# Fitting a nanobody to the strands of Sm D2

A binding site built largely from β-strands poses a problem of mixed chemistry. On the small nuclear ribonucleoprotein Sm D2 from saccharomyceta, leucines and aromatic rings lie among lysines, arginines and glutamates, so a binder must cover nonpolar surface without burying charges unpaired.

The target sequence, possibly one domain of the protein, was: MDAPDYEFSQGPLRLLATAVQQDKKVLVSLRNTHKLVASVKAFDKHCNMVLENVKEFWYDGEDGNKALRERYTAKMFLRGDSVVLVLHHE

The starting nanobody, of 118 residues, was: QVQLVETGGGLVQAGGSLRLSCATSGFSFSIYAMGWYRQAPGKERELVASIIGSVFPDYADSVKGRFTISRDNAKNTISLEMNSLKPDDTAVYYCNIVGLINRGRLNWGQGTQVTVSS

Computed backbone of the complex, before any changes:
Amino acid sequence: MDAPDYEFSQGPLRLLATAVQQDKKVLVSLRNTHKLVASVKAFDKHCNMVLENVKEFWYDGEDGNKALRERYTAKMFLRGDSVVLVLHHE
Amino acid sequence: QVQLVETGGGLVQAGGSLRLSCATSGFSFSIYAMGWYRQAPGKERELVASIIGSVFPDYADSVKGRFTISRDNAKNTISLEMNSLKPDDTAVYYCNIVGLINRGRLNWGQGTQVTVSS
Repeated sequence: MDAPDYEFSQGPLRLLATAVQQDKKVLVSLRNTHKLVASVKAFDKHCNMVLENVKEFWYDGEDGNKALRERYTAKMFLRGDSVVLVLHHE
Repeated sequence: QVQLVETGGGLVQAGGSLRLSCATSGFSFSIYAMGWYRQAPGKERELVASIIGSVFPDYADSVKGRFTISRDNAKNTISLEMNSLKPDDTAVYYCNIVGLINRGRLNWGQGTQVTVSS
């Protein structure tokens, strides 16, 4: 277990700390091109995240006939190395 | 209980521009992917643009490069900027939530007519 990360309120992880503290949802883009809209319950210094109430979006099918799919997951552990970017979602 | 109100349609000449707007209410707008559909006479309704969050748009090939979808979560609105309009873009345009088809629940507004003359 790593020591507590006192720098999450300063530096780049502040985006995630703010989302937890202010109960803001995040939009996460994953390496597999899926997008998540979710609440962040917890995170660590490696950007591993525990997410709740996750709506996952992806496009399925060929160009010109793609359909947008969605899936709900109540709770998710997300490895940080799967993450391309994170945005506050308002 | 979902309400969707489309505005901004009209008659324009080919090559012209229009900006459509959709006011929404009755759902937690920000957590849904949103889209613009159109239906020409005698045709099925088709998805022409969609957006996940505020930054991940996707477009049908027939409108790519000419149309731009955007959303404002604070105002619960989405917009469609349409440029370089062609007669084939003539249709009633509708906004809706994308991805609810699996629940069998699609609420449609009245739409807004776009007519592009040659």

Numbering runs sequentially along each chain, not by an antibody scheme. All structures and changes in binding described here were computed, and none was measured. Each variant was made by replacing residues in the working design, the best nanobody up to that point, and was compared with it.

At the outset, the nanobody's CDR2 loop lay against the target's strands, its CDR1 reached the target's Lys25, Lys55, Phe57 and His89, and its CDR3 rested on the target's Leu68.

## Aspartate 58 to tyrosine and leucine 100 to arginine

This variant ranked worse and was set aside. In CDR2, Asp58 had packed against the target's Tyr59 and formed a salt bridge with its Lys66, while Leu100 in CDR3 had only grazed the target's Glu70. The variant could not be placed reliably. Losing the charge pair was a plausible cause, although the replacements were not separated.

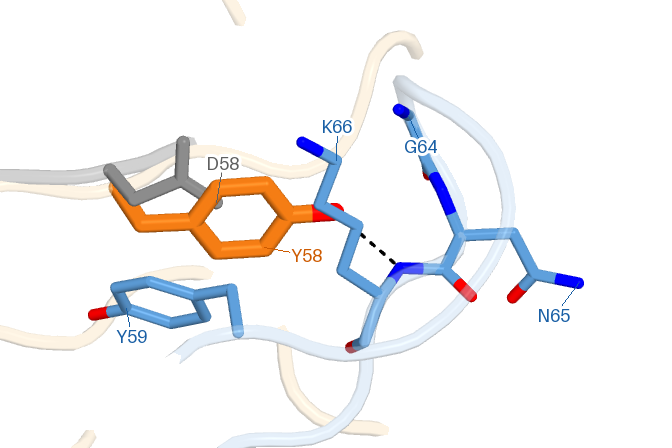
Aspartate 58 to tyrosine near the target's Tyr59 and Lys66, with the old side chain gray, the new one orange and target residues blue. Here and below, any dashes link polar atoms that lie close in one sampled model; the text counts only contacts that most of the models share.

## Serine 30 to glycine

Predicted affinity fell, and serine was retained. Ser30 in CDR1 had made a backbone hydrogen bond to the target's His89. Glycine keeps the backbone groups, yet no dependable pose emerged, perhaps because its flexibility loosened the loop.

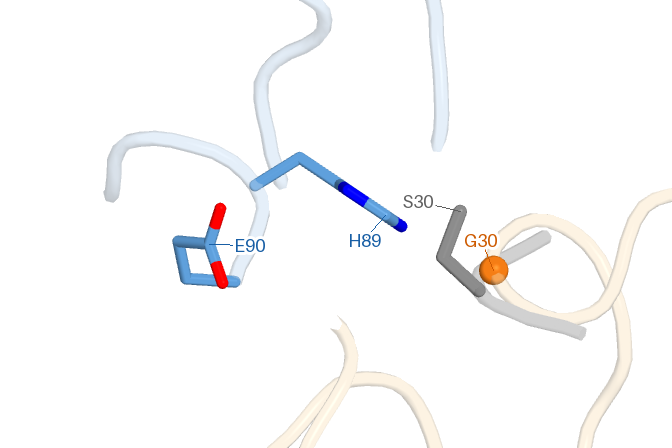
Serine 30 to glycine beside the target's His89 and Glu90.

## Isoleucine 52 to leucine and glycine 99 to phenylalanine

The pair ranked far worse and was discarded. Ile52 in CDR2 had nestled against the target's Lys35, Phe57 and Leu68, whereas Gly99 in CDR3 had brushed its Leu68 and Glu70. With the variant's placement uncertain, either the reshaped side chain or the added ring could have been responsible.

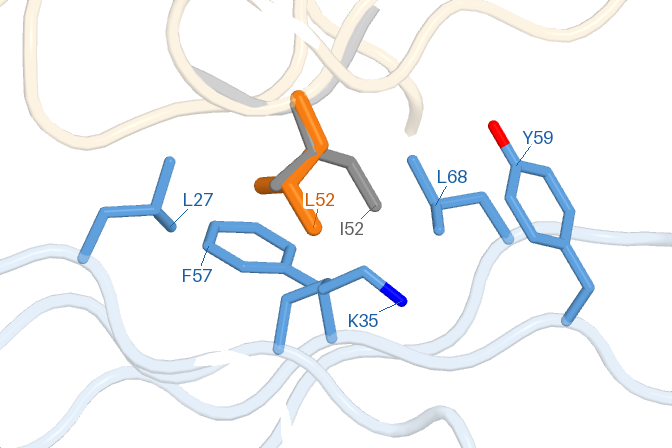
Isoleucine 52 to leucine, laid onto the earlier pose, among the target's Lys35, Phe57 and Leu68.

## Tyrosine 32 to serine

The modelled interaction became stronger, and this variant became the working design. Tyr32 in CDR1 had made only glancing contact with the target's Lys55 and Phe57, and serine kept just the touch on Lys55. No new contact explained the gain. Possibly the ring had taken up room while contributing little.

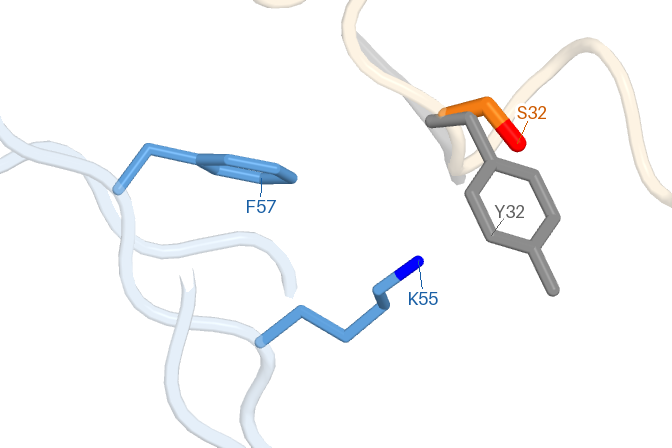
Tyrosine 32 to serine near the target's Lys55 and Phe57.

## Phenylalanine 56 to glutamine

Predicted affinity fell sharply, so phenylalanine stayed. This CDR2 ring had covered the target's Leu27, Ser29 and Lys35, and the glutamine variant found no convincing pose. Lysine offers a hydrocarbon stem beneath its charge, and a flexible amide probably could not cover that stem and the leucine as a broad ring did.

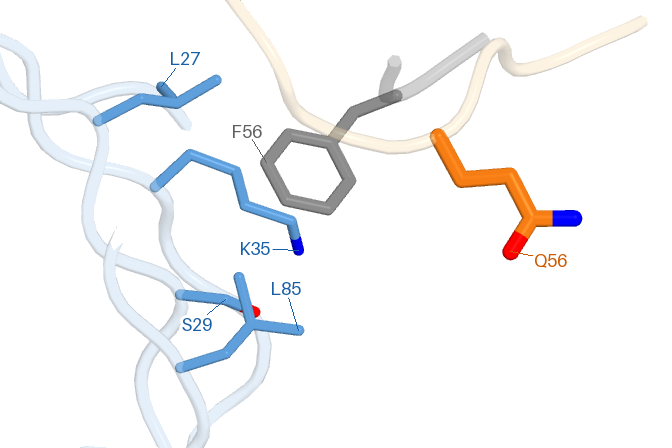
Phenylalanine 56 to glutamine, laid onto the earlier pose, beside the target's Leu27, Ser29 and Lys35.

## Serine 32 to tyrosine and aspartate 58 to asparagine

This combination ranked far worse and was dropped. It exchanged the lightly touching Ser32 for the original ring and removed the charge that paired with the target's Lys66. The variant was thus the starting nanobody with only Asn58 changed, yet it no longer had a well-defined pose. Since asparagine is nearly the same shape as aspartate, the charge itself appeared to matter.

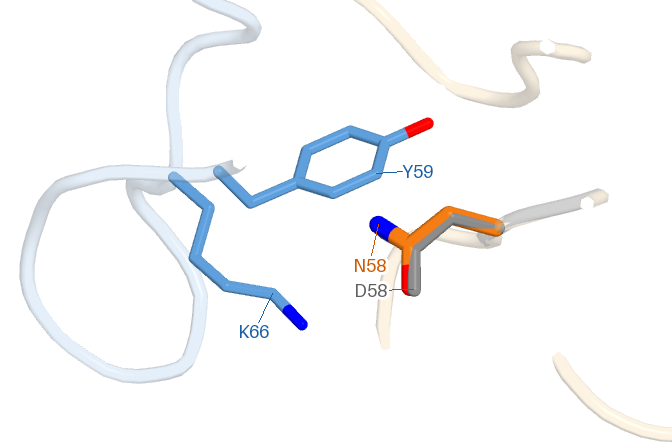
Aspartate 58 to asparagine, laid onto the earlier pose, near the target's Tyr59 and Lys66.

## Valine 55 to leucine

The modelled interaction grew much weaker, and valine was kept. Val55 in CDR2 had packed against the target's Leu87, but with leucine the nanobody's position was uncertain. Both residues are nonpolar, which suggested that the extra length or the shifted branch point fitted poorly.

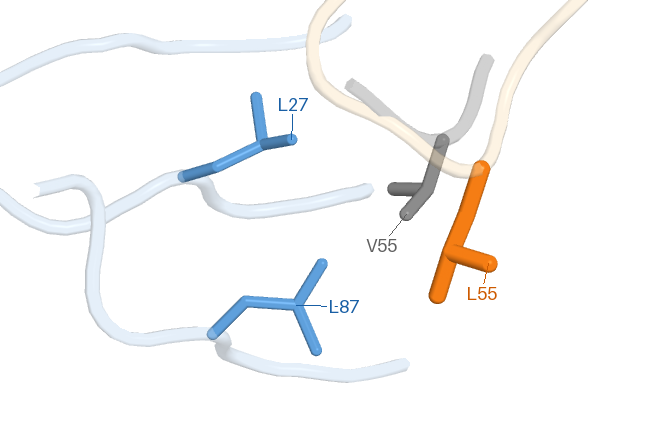
Valine 55 to leucine beside the target's Leu27 and Leu87.

## Isoleucine 101 to leucine

The ranking was essentially unchanged, as was the working design. Ile101 in CDR3 had no persistent contact with the target, and leucine merely skimmed the target's Arg69. At the margin of the interface, the difference in shape apparently counted for little.

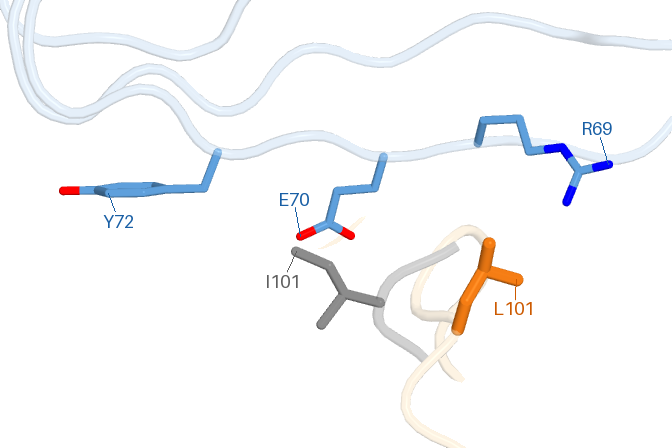
Isoleucine 101 to leucine near the target's Arg69, Glu70 and Tyr72.

## Serine 32 to arginine and valine 98 to arginine

Predicted affinity fell, and neither arginine was adopted. Arg32 formed a salt bridge with the target's Glu70 but brought positive charge close to the target's Lys55, which serine had scarcely touched. In CDR3, Arg98 packed on the target's Leu68 as valine had. The nanobody's Ala33 also reached that leucine, while its Ile31 lost contact with Lys55. Repulsion or crowding may have outweighed the new charge pair.

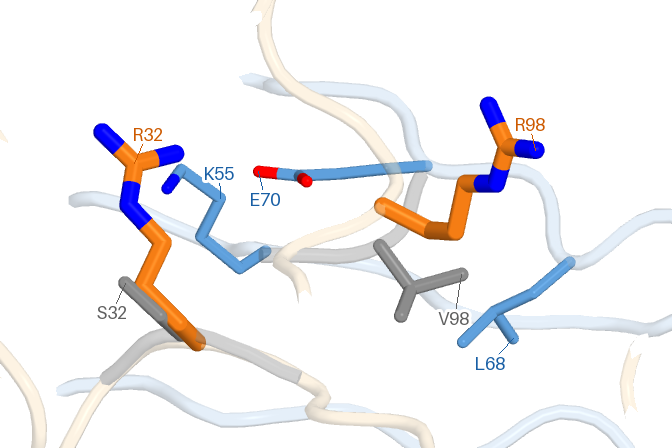
Serine 32 and valine 98 to arginine, with the target's Lys55, Leu68 and Glu70.

## Isoleucine 52 to leucine and phenylalanine 56 to leucine

This variant ranked far worse and was not pursued. Ile52 had packed against the target's Lys35, Phe57, Tyr59 and Leu68, and Phe56 against its Leu27, Ser29 and Lys35. No trustworthy pose remained. Nonpolar character alone seemed insufficient here, though the loss could not be divided between the replacements.

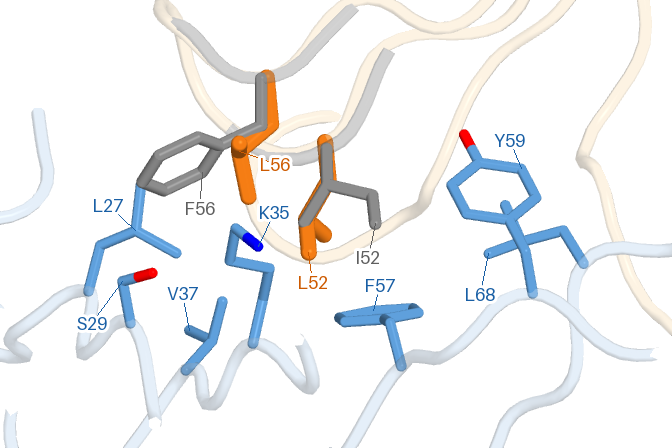
Isoleucine 52 and phenylalanine 56 to leucine, laid onto the earlier pose, with the target's Leu27, Lys35, Phe57 and Tyr59.

## Serine 50 to lysine and arginine 103 to glutamate

A large fall in predicted affinity left the working design as it was. Ser50 in CDR2 had hydrogen-bonded to the target's Tyr59, whereas Arg103 in CDR3 had no lasting target contact. The variant could not be positioned with confidence. A long, charged lysine in place of a small hydroxyl was the likelier culprit, but an indirect effect of Glu103 remained possible.

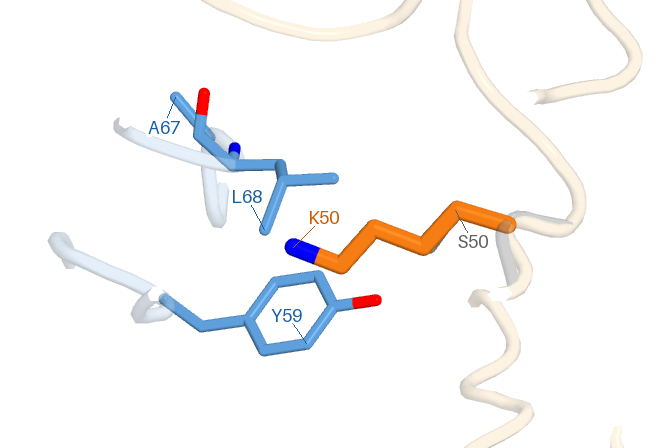
Serine 50 to lysine, laid onto the earlier pose, near the target's Tyr59, Ala67 and Leu68.

## Glycine 99 to serine

This replacement ranked better and was carried forward. Gly99 had brushed the target's Leu68, Arg69 and Glu70, and serine brushed only Glu70. Elsewhere, the nanobody's framework residue Asp61 gained a backbone hydrogen bond to the target's Asp63, while its Phe56 lost packing on the target's Ser29. The local contacts did not account for the gain, but serine may have steadied CDR3 by restricting its backbone.

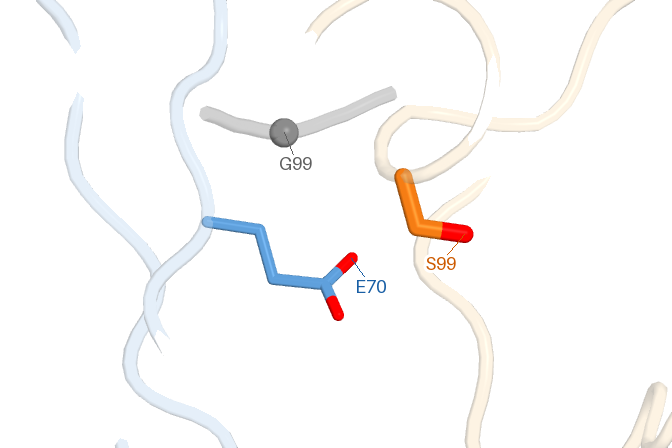
Glycine 99 to serine beside the target's Glu70, with the old nanobody laid onto the new pose.

## Isoleucine 31 to leucine and valine 98 to aspartate

Predicted affinity rose, and both replacements entered the working design. In CDR1, Ile31 had packed on the target's Lys25 and Val37, whereas leucine only grazed its His89. Asp98 gave up valine's packing on the target's Leu68 and Arg69, instead meeting its Phe57 and forming a salt bridge with its Lys55, despite the like charge of Glu70 nearby.

The nanobody's Ser99 gained a hydrogen bond to that glutamate, its Phe56 reached the target's Leu87, and its Ile52 left the target's Leu68. The new polar contacts may have helped, but neither replacement could be credited alone.

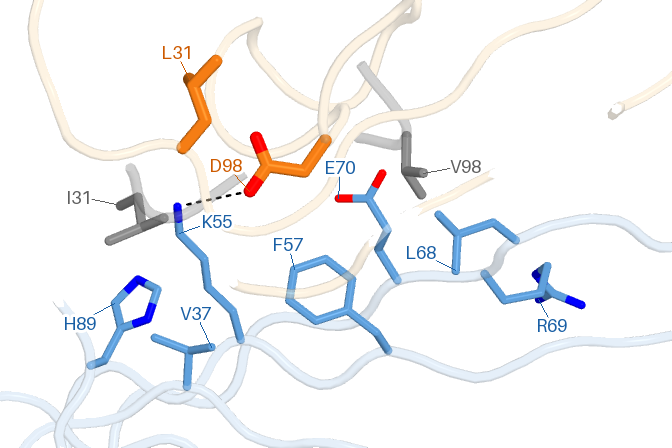
Isoleucine 31 to leucine and valine 98 to aspartate, with the target's Val37, Lys55, Phe57, Glu70 and His89.

## Isoleucine 52 to leucine

On its own, this replacement ranked far worse, and isoleucine was retained. Ile52 had been packing against the target's Lys35, Phe57 and Tyr59, and once again leucine gave no reliable pose. These residues are isomers, so isoleucine's branch next to the backbone probably mattered, for fit or for loop shape. This replacement could have sufficed to explain both earlier losses that included it.

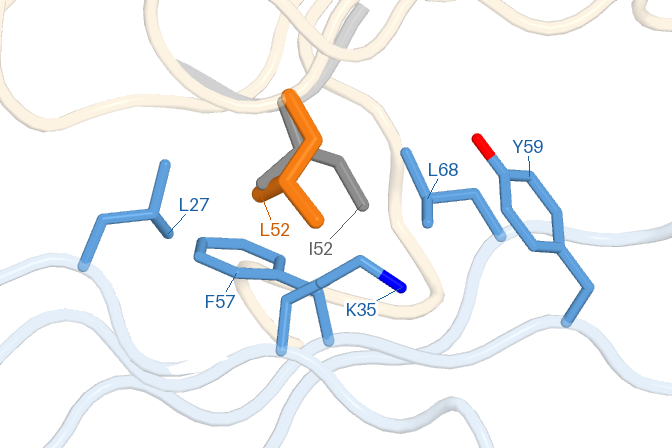
Isoleucine 52 to leucine, laid onto the earlier pose, with the target's Lys35, Phe57 and Tyr59.

## Aspartate 98 to alanine and leucine 100 to threonine

The modelled interaction became stronger, and both replacements were kept. Ala98 surrendered the salt bridge with the target's Lys55 and the contact with its Phe57, but escaped the repulsion from Glu70 and packed along the target's Leu68, Arg69 and Glu70. Leu100 had by then been packing on the target's Lys55, Glu70 and Tyr72, with a backbone hydrogen bond to Glu70. Threonine only lightly touched Arg69 and Glu70.

The nanobody's Ser99 traded its hydrogen bond to Glu70 for a backbone-to-backbone bond with the target's Leu68, and its Ala33 and Ile52 gained packing on that leucine. Together, the smaller side chains seemed to let CDR3 settle against the target's strand.

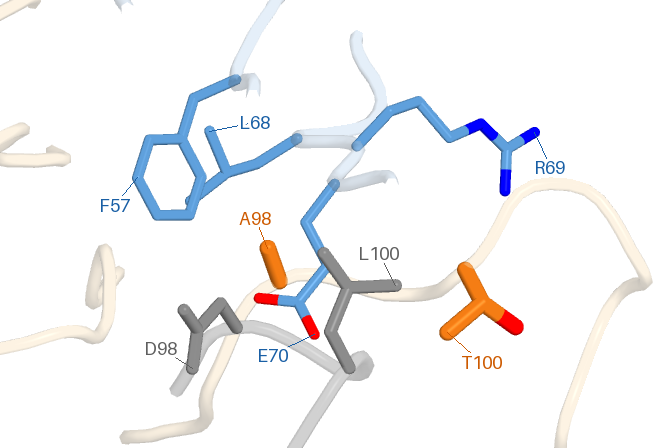
Aspartate 98 to alanine and leucine 100 to threonine near the target's Leu68, Arg69 and Glu70, with the old nanobody laid onto the new pose.

## Phenylalanine 56 to leucine

Predicted affinity dropped steeply, and the ring was kept. Leucine still packed on the target's Leu27 and Lys35 but missed its Ser29. Hydrogen bonds also disappeared between the nanobody's Leu31 and the target's Lys55, and between the nanobody's Ser99 and the backbone of the target's Leu68. Contact with Ser29 had lapsed before in an improved design, so the ring more likely mattered for seating the whole interface.

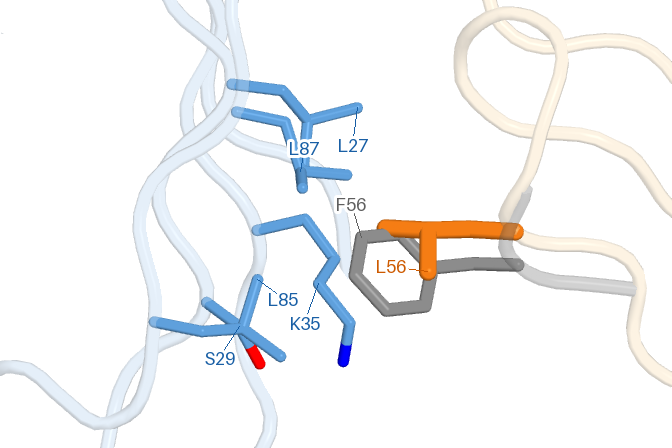
Phenylalanine 56 to leucine among the target's Leu27, Ser29 and Lys35.

## Alanine 98 to valine

Restoring the original valine ranked far worse, so alanine remained. Valine kept the packing on the target's Leu68 but lost that on its Arg69 and Glu70. The nanobody's Ser99 gained a hydrogen bond to Glu70 and its Ile101 packed there, while its Asp61 no longer faced the like charge of the target's Asp63. However, its Leu47 and Ser50 lost their packing on the target's Tyr59. The added methyl groups may have wedged the nanobody out of position.

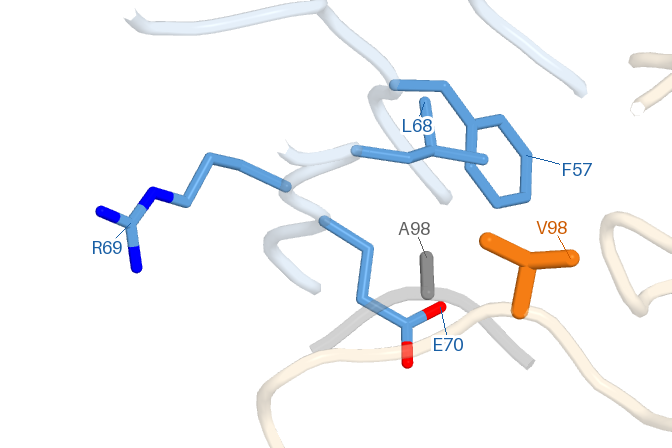
Alanine 98 to valine beside the target's Phe57, Leu68, Arg69 and Glu70.

## What the target asked of a binder

The best design overall carried Leu31, Ser32, Ala98, Ser99 and Thr100. It ranked far better than the starting nanobody, and its interface was predicted with confidence.

Its sequence was: QVQLVETGGGLVQAGGSLRLSCATSGFSFSLSAMGWYRQAPGKERELVASIIGSVFPDYADSVKGRFTISRDNAKNTISLEMNSLKPDDTAVYYCNIASTINRGRLNWGQGTQVTVSS

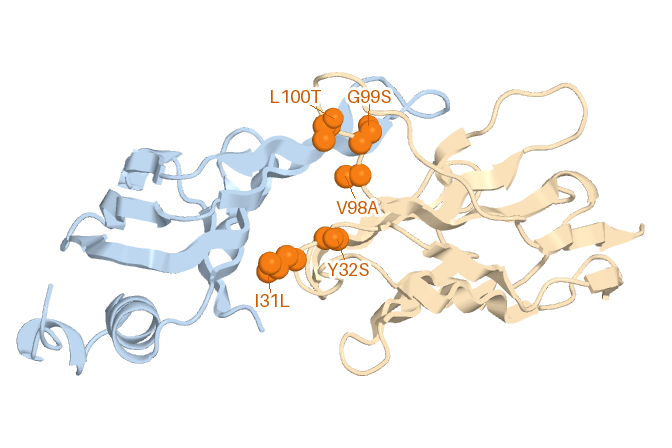
The final complex, with the target pale blue, the nanobody pale orange and side chains that differ from the start as orange spheres.

The predictions favored a precisely shaped nonpolar core in CDR2: Ile52 against the target's Lys35, Phe57, Tyr59 and Leu68, the aromatic Phe56 over its Leu27, Ser29 and Lys35, and the compact Val55 on its Leu87. Beside this core, they favored a negative charge at nanobody position 58 for the target's Lys66 and, less certainly, a small hydroxyl at position 50 for its Tyr59.

In CDR1, serine was preferred at positions 30 and 32, with Leu31 packing on the target's Lys25 and hydrogen-bonding through the backbone to its Lys55. In CDR3, the models favored small side chains. Ala98 lay along the target's strand from Leu68 to Glu70, and Ser99 paired backbone to backbone with it. Leu31 and Thr100 were never tested alone, so their own value remained uncertain.

The predictions argued against leucine at nanobody positions 52, 55 and 56, glutamine at 56, glycine at 30, loss of the charge at 58, and bulk at 32 or 98. On this surface, close fit and backbone pairing appeared to be worth more than an added salt bridge.